The surface covered by this antibody Fv lies on nitrogen regulatory protein P-II, where the end of a helix runs into a loop, with a second loop alongside. It is a largely polar patch, offering charged side chains and exposed backbone.

Target: MKKLEIVVKPEKLEDLKMILDECKASGLMITNIMGYGNQKGFRQLYRGAEYQVNLLPKVKVESVVDDEAAVQIIDKVVDRINTGNYGDGKIFVYDVEDAVRIRTGERGAEAL

Starting Fv: VH: EVQLVESGGGLVQPGKSLKLSCEASGFTFSSNLMHWVRQAPGRGLESVAYISQRGGRIKYADAVKGRFTVSRDNAKNLLFLQMNILKSEDTAMYYCARQQDMVYYWGQGTMVTVSS VL: DIQMTQSPSSLPASLGDRVTINCQASQDFDDSLNWYQQKPGKAPKLLIYYVDDLVDGVPSRFSGSGSGRDSSFTISSLESEDIGSYYCQQLDDNRLTFGPGTKLEIK

In silico complex, binder last:
């Protein structure tokens, strides 16, 4: 089992949800975050000093899926979410030792 | 050495079709974004079409929507542009372009002339 | 629709001159702005990407700058090999838009 942690621009969330649905991801956790990066961006004046705005809103989506679905999700996200610009996002992939459904005590893939 | 070789250009009458090909070598074709860009004689550069690594995203210039179709065969390292219902204003040098991040690599181009 | 303008459209200059070409987009380019050189009969050659990053092997006399809607391309000391056409290019959501070009010529 893999946990996918997918960070994208907020405007890509609906496309990402469609991809996850196509790959039968059964549960999603969605968090609004701020991303810091090397984007050159635009300049902003504050108290007479010029600052570069490089802290931008992003969305983090987390889902635990089997290994086959993880491969499919990664491939589709890279293919469909990519705009070619800075800030397109990243996917972090984690090994998940076990999952447990609280209601039933089911373990592993049965709990997803 | 990165190479992009366009082919399939020629002289064609208005309303007819052509299929352009671009053969890629020297890089992992399936990992790269691809573009078709054209340049009419004595004119500037104009984007025609875009296709993502596996074709999950495709974009067209307004002037060619509904007439042109971009596709790719990753097993054969080929990019295609099917051009239907050709017009005189489609006359241009057509370039295949590889995009890796914000860096672009270009082929030599293939000339398409649409004239009655 | 994104529109790009360049000024000047034609630029006669002498060897050794400092040359500046300007580009303006109809909307903020969000760091996604490139500069190209094109020789007659040749494909465009990328010189600068992400506003001010030089492509490896491009001479240091070339530079770029800008933010928002405005970018400038500079040749610090013009050499005879720099003659050609120069284009700015924006990328927005996988769509490429090019400026109309600037033809750089020897006086």

Residues are numbered sequentially along each chain. Binder residues are marked heavy or light, and all others belong to the target. The structures and binding effects here are computed predictions, not experimental results. Each step makes one or more substitutions in the baseline, the best design so far.

## Step 1: Leucine in heavy CDR2

What does heavy Q53L do?

Prediction: Predicted affinity rises sharply, and this becomes the baseline. Heavy residue 53 hydrogen-bonds to target Asp79 through its backbone, so leucine keeps that bond. Nearby, heavy Leu33 settles against Asn82, while heavy Ser52 loses its bond to the Asp79 backbone. The loop may sit more favorably, though the contacts do not explain so large a gain.

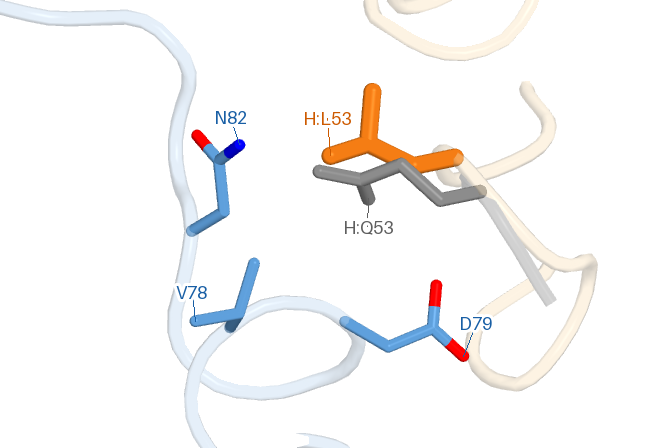
Heavy Q53L near target Val78, Asp79 and Asn82, with the old side chain gray, the new one orange and the target residues blue. In every panel, a dashed line is a polar contact in that particular model; some don't hold up in repeat predictions, and the text doesn't count them.

## Step 2: A ring and an amide

How does heavy L33F with light S32N fare?

Prediction: The pair is predicted to weaken binding. Heavy Phe33 rests on target Asn82 as leucine does, and light Asn32 keeps serine's hydrogen bond to Asn85 while adding packing. No lost contact explains the decline; either larger side chain may fit less comfortably.

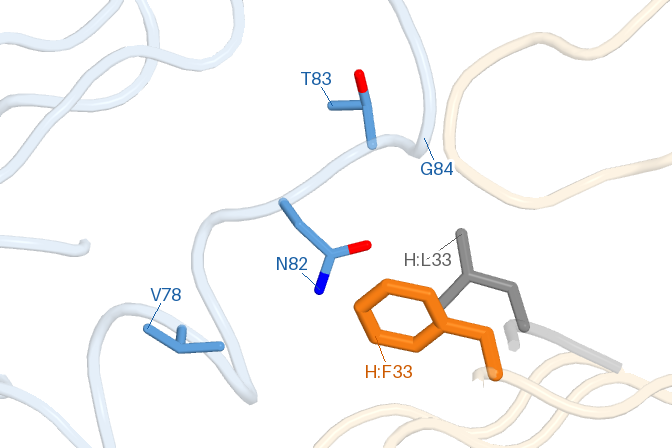
Heavy L33F beside target Val78, Asn82, Thr83 and Gly84.

## Step 3: Replacing two aspartates

What follows from heavy D101E with light D31Y?

Prediction: Modelled affinity increases, and both substitutions join the baseline. Light Asp31 only grazes target Lys40 and Gly41, whereas tyrosine lies against both and hydrogen-bonds to Arg43. Heavy Glu101 remains peripheral. Heavy Leu33 also reaches Thr83, and light Asp30 forms a salt bridge with Lys9. A broad ring plausibly suits this target loop, but neither substitution is tested alone.

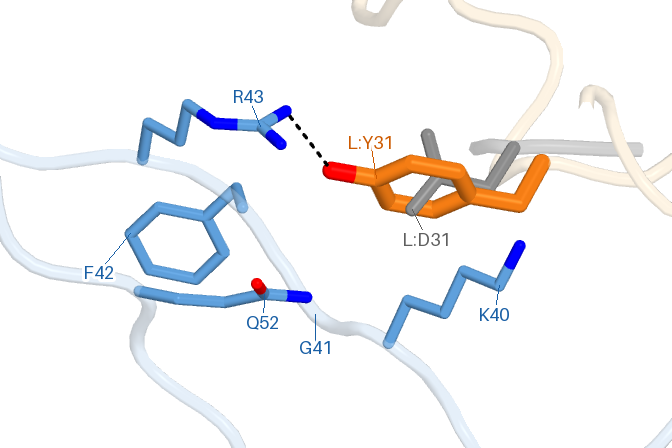
Light D31Y with target Lys40, Gly41, Phe42 and Arg43.

## Step 4: Heavy positions 33 and 54

Which way does heavy L33N/R54L move binding?

Prediction: Predicted affinity falls. Heavy Asn33 trades leucine's packing against target Asn82 and Thr83 for a hydrogen bond to Asn82. Heavy Leu54 preserves arginine's backbone bond and packing with Asp79. The direct contacts change more at heavy position 33, although either substitution could contribute.

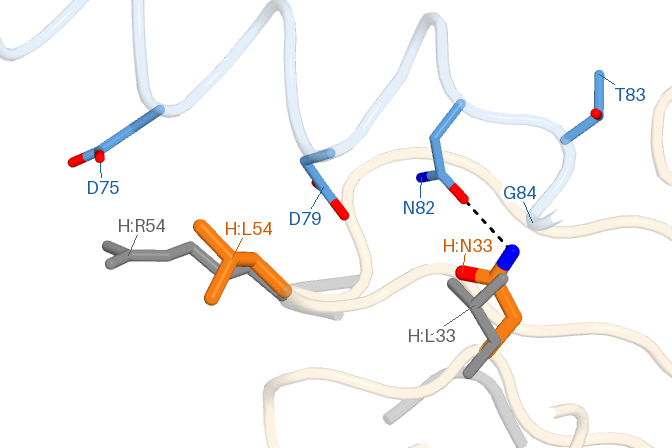
Heavy L33N/R54L near target Asp75, Asp79, Asn82 and Thr83.

## Step 5: Replacing two arginines

What if heavy R54L comes with light R95K?

Prediction: Computed affinity decreases. Heavy Leu54 again holds on to target Asp79, and neither residue at light position 95 makes a lasting target contact. Elsewhere, light Asp53 gains a salt bridge to Lys40 as light Asp30 loses its bridge to Lys9. These shifts leave the cause unclear.

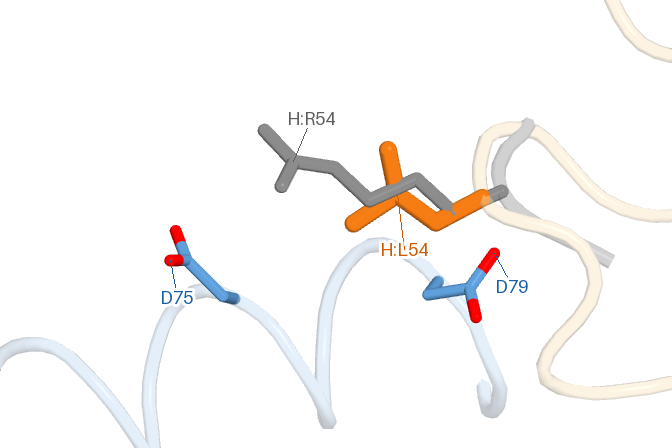
Heavy R54L beside target Asp75 and Asp79.

## Step 6: Heavy 54 and light 91

And heavy R54L with light L91N?

Prediction: Predicted affinity holds about level, so the baseline stays. Light Leu91 merely brushes target Thr83, while asparagine bonds to the Thr83 backbone and uses its own backbone to bond to Asn85. These gains may offset a cost from heavy Leu54 or from contacts lost elsewhere.

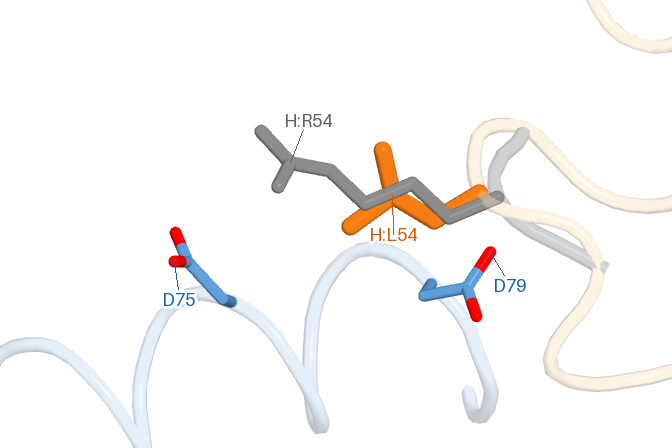
Target Asp75 and Asp79 around heavy R54L.

## Step 7: Asparagine at heavy 33

What does heavy L33N do alone?

Prediction: It is predicted to weaken binding. As in step 4, packing against target Asn82 and Thr83 gives way to a hydrogen bond with Asn82. An amide must shed water to enter an interface, and the new bond may not repay that cost along with the lost packing.

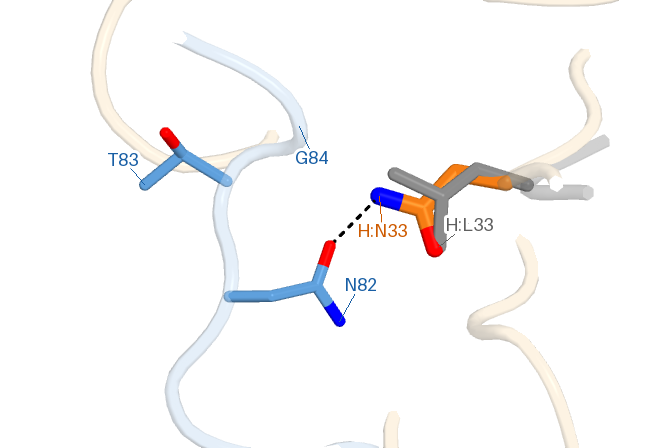
Heavy L33N next to target Asn82, Thr83 and Gly84.

## Step 8: Tyrosine at heavy 33

How does the same site respond to heavy L33Y?

Prediction: Predicted affinity falls steeply. Tyrosine touches target Asn82 but gives up Thr83. Heavy Gln99 also loses its bond to the Thr83 backbone, and heavy Met102 comes off Asn85. The ring may crowd the target loop away from heavy CDR3, which would fit the decline with phenylalanine in step 2.

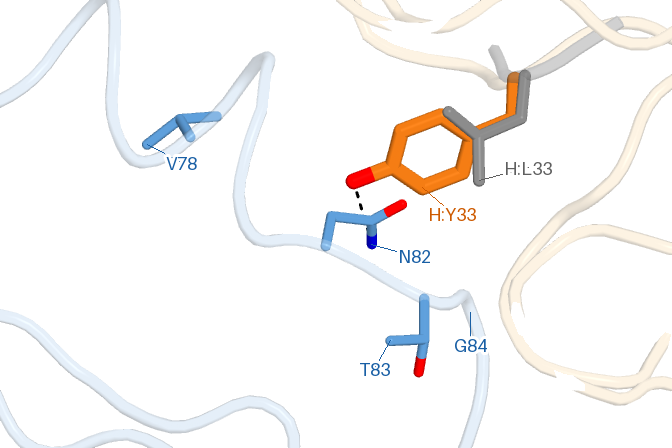
Heavy L33Y among target Val78, Asn82, Thr83 and Gly84.

## Step 9: Light positions 31 and 93

What comes of light Y31L/D93T?

Prediction: There is a large decrease in predicted affinity. Light Leu31 still meets target Lys40 but lacks tyrosine's contacts with Gly41 and Arg43. Light Thr93, being neutral, cannot keep aspartate's salt bridge to Lys12. Both losses are plausible causes, and their shares cannot be separated.

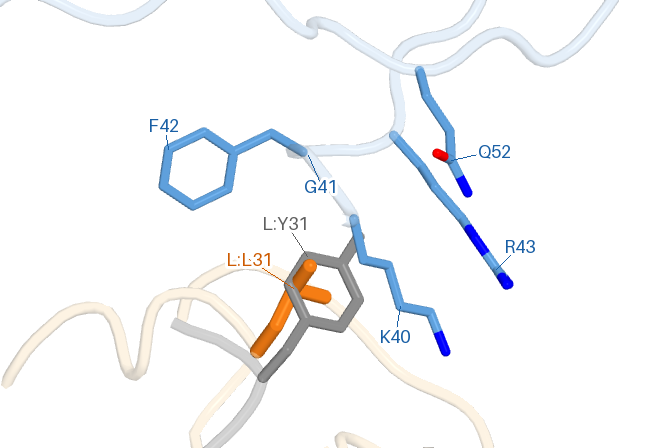
Light Y31L near target Lys40, Gly41, Phe42 and Arg43.

## Step 10: Adding two acids

How does heavy M102E with light Y31D compare?

Prediction: Binding is predicted to weaken greatly. Heavy Glu102 exchanges methionine's packing against target Asn85 for a bond to the Tyr86 backbone. Light Asp31 retains Lys40 but loses Gly41 and Arg43. Even near basic target residues, added negative charge seems a poor replacement for close packing.

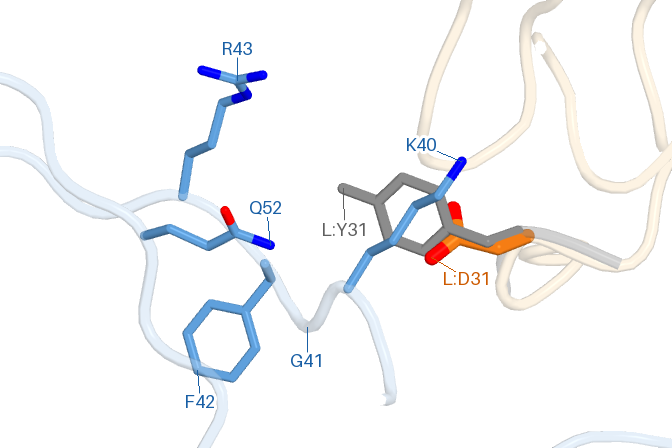
Light Y31D alongside target Lys40, Gly41, Phe42 and Arg43.

## Step 11: Glycine at light 30

What happens when light D30G removes a side chain?

Prediction: Modelled affinity is essentially unchanged, and the baseline keeps aspartate. The salt bridge to target Lys9 disappears, while light Ser32 bonds to Asn85 and light Asp53 pairs with Lys40. Either the Lys9 bridge is worth little, as is common for exposed ion pairs, or the new contacts compensate.

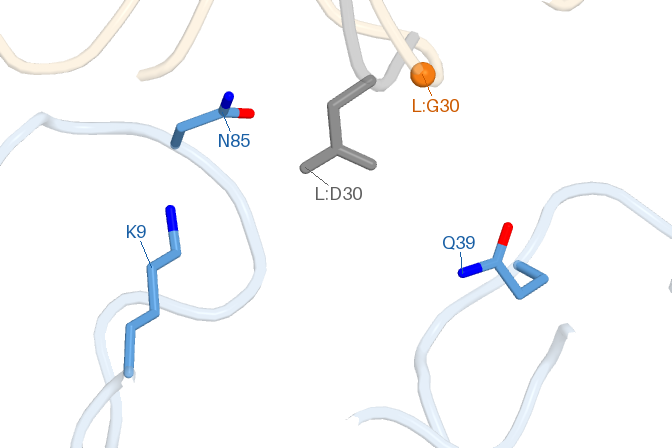
Light D30G with target Lys9, Gln39 and Asn85.

## Step 12: Neighbors in light CDR3

What is the effect of light D93E/N94M?

Prediction: Predicted affinity decreases sharply. Light Glu93 keeps the salt bridge to target Lys12, but light Met94 replaces asparagine's bond to the Asn82 backbone with packing against Thr83. Heavy Leu33 and heavy Gln99 both lose Thr83. Methionine may disturb this shared site, though the longer acid could also matter.

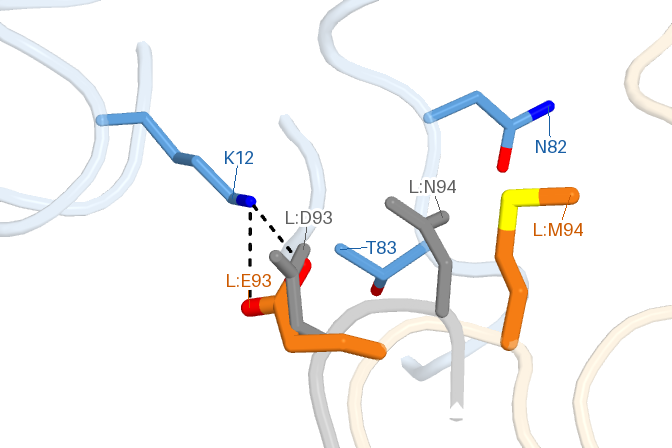
Light D93E/N94M near target Lys12, Asn82 and Thr83.

## Step 13: Light positions 91 and 94

Where does light L91M/N94R lead?

Prediction: Expected affinity falls. Light Met91 makes only glancing contact, much like leucine. Light Arg94 bonds to the backbone of target Arg80 instead of Asn82 and leans on Thr83, but it brings positive charge close to Lys12. Repulsion and the lost Asn82 bond may both count.

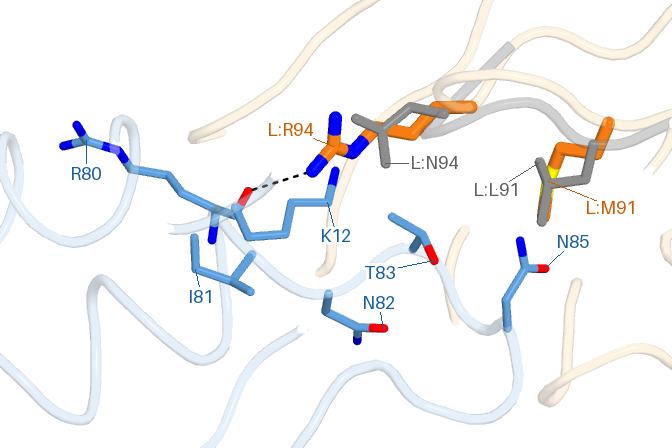
Light L91M/N94R among target Lys12, Arg80, Asn82, Thr83 and Asn85.

## Step 14: A methyl group at heavy 56

What difference does heavy G56A make?

Prediction: It is predicted to weaken binding severely. The backbone bond to target Asp79 survives, and the methyl group presses against Asp79 and Arg80. Yet heavy Leu33 and heavy Gln99 again lose Thr83. Glycine probably permits a close approach or backbone shape that alanine cannot match.

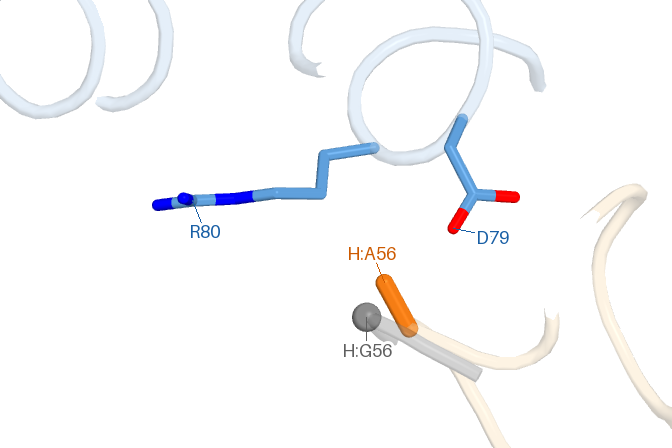
Heavy G56A beside target Asp79 and Arg80.

## Step 15: Heavy 57 and light 91

How does heavy R57K with light L91N turn out?

Prediction: The pair is predicted to strengthen binding and enters the baseline. Heavy Lys57 stays against target Arg80 and near Lys12, though it drops arginine's salt bridge to Asp15. Light Asn91 repeats its step 6 bonds to Thr83 and Asn85, and heavy Met102 again gains Tyr86. An amide appears to suit the exposed loop backbone, but neither substitution can take sole credit.

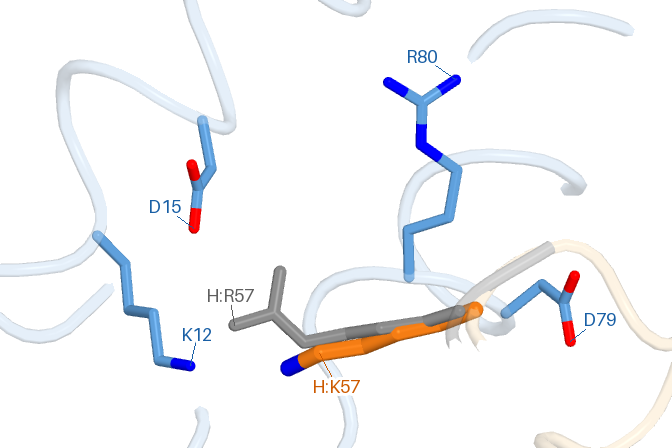
Heavy R57K with target Lys12, Asp15, Asp79 and Arg80.

## Step 16: Threonine at heavy 52

What does heavy S52T change?

Prediction: Predicted affinity falls a long way. Threonine keeps serine's hydrogen bond and packing with target Asp79 and even adds a bond to its backbone. However, heavy Arg54 no longer lies against Asp75, and light Asp30 loses Lys9. The branched side chain may strain a tightly fitted loop.

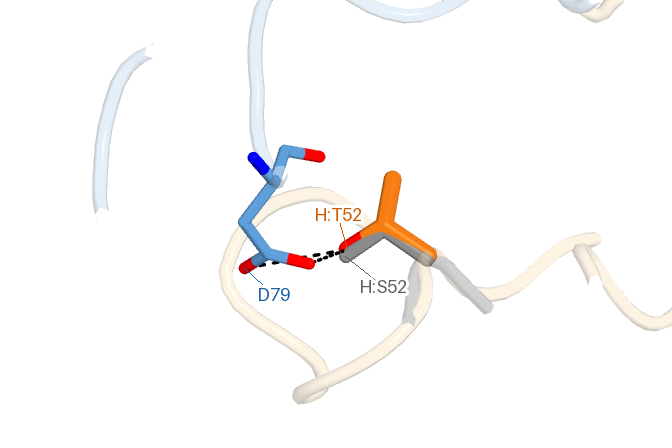
Heavy S52T next to target Asp79.

## Step 17: Asparagine at heavy 54

How does heavy R54N affect binding?

Prediction: Computed affinity barely moves, and the baseline stands. Asparagine gives up arginine's salt bridge to target Asp75 and its packing against Asp75 and Asp79, but keeps the backbone bond to Asp79. That suggests the backbone matters more here than the charge.

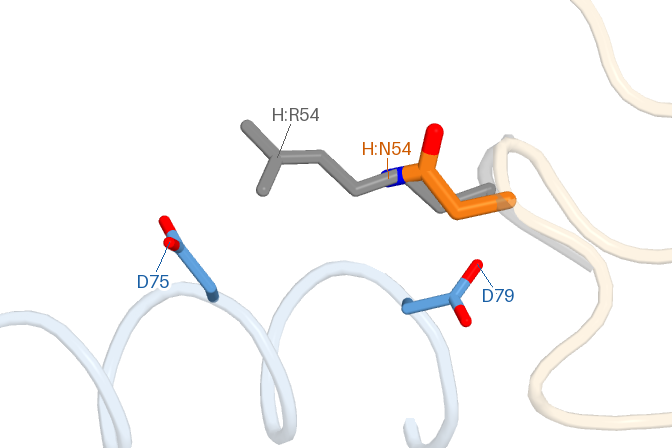
Heavy R54N near target Asp75 and Asp79.

## The resulting design

The best design is the baseline from step 15, carrying heavy Q53L/R57K/D101E and light D31Y/L91N. Its predicted affinity is far above that of the starting Fv, and its interface is modelled with confidence.

Final Fv: VH: EVQLVESGGGLVQPGKSLKLSCEASGFTFSSNLMHWVRQAPGRGLESVAYISLRGGKIKYADAVKGRFTVSRDNAKNLLFLQMNILKSEDTAMYYCARQQEMVYYWGQGTMVTVSS VL: DIQMTQSPSSLPASLGDRVTINCQASQDFDYSLNWYQQKPGKAPKLLIYYVDDLVDGVPSRFSGSGSGRDSSFTISSLESEDIGSYYCQQNDDNRLTFGPGTKLEIK

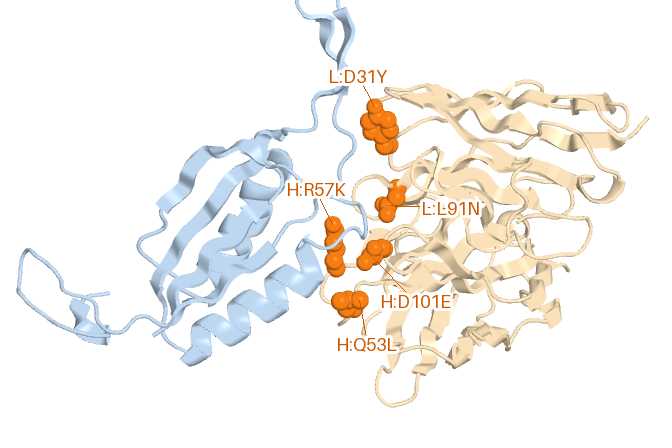
The whole complex, with the target pale blue, the binder pale orange and side chains that differ from the start as orange spheres.

## What this target wants

The predictions favor a close fit of heavy CDR2 around target Asp79, built largely on backbone hydrogen bonds. Heavy Ser52 and heavy Gly56 are best kept small, since an extra methyl at either carries a large predicted cost. Leucine is preferred to glutamine at heavy 53.

Along the target loop from Asn82 to Tyr86, they favor nonaromatic, hydrophobic packing from heavy Leu33 and heavy Met102, with amides at heavy 99, light 91 and light 94 to engage the backbone. Beyond it, the favored design places light Tyr31 against Lys40 and light Asp93 opposite Lys12. Of these positions, only heavy 33 is varied alone, so the other preferences are less certain.

The models discourage rings or asparagine at heavy 33 and, more tentatively, long side chains at light 94. The salt bridges from light Asp30 and heavy Arg54 each appear dispensable. Extra contacts are best avoided when they come at the price of the heavy chain's hold on target Thr83 through both Leu33 and Gln99.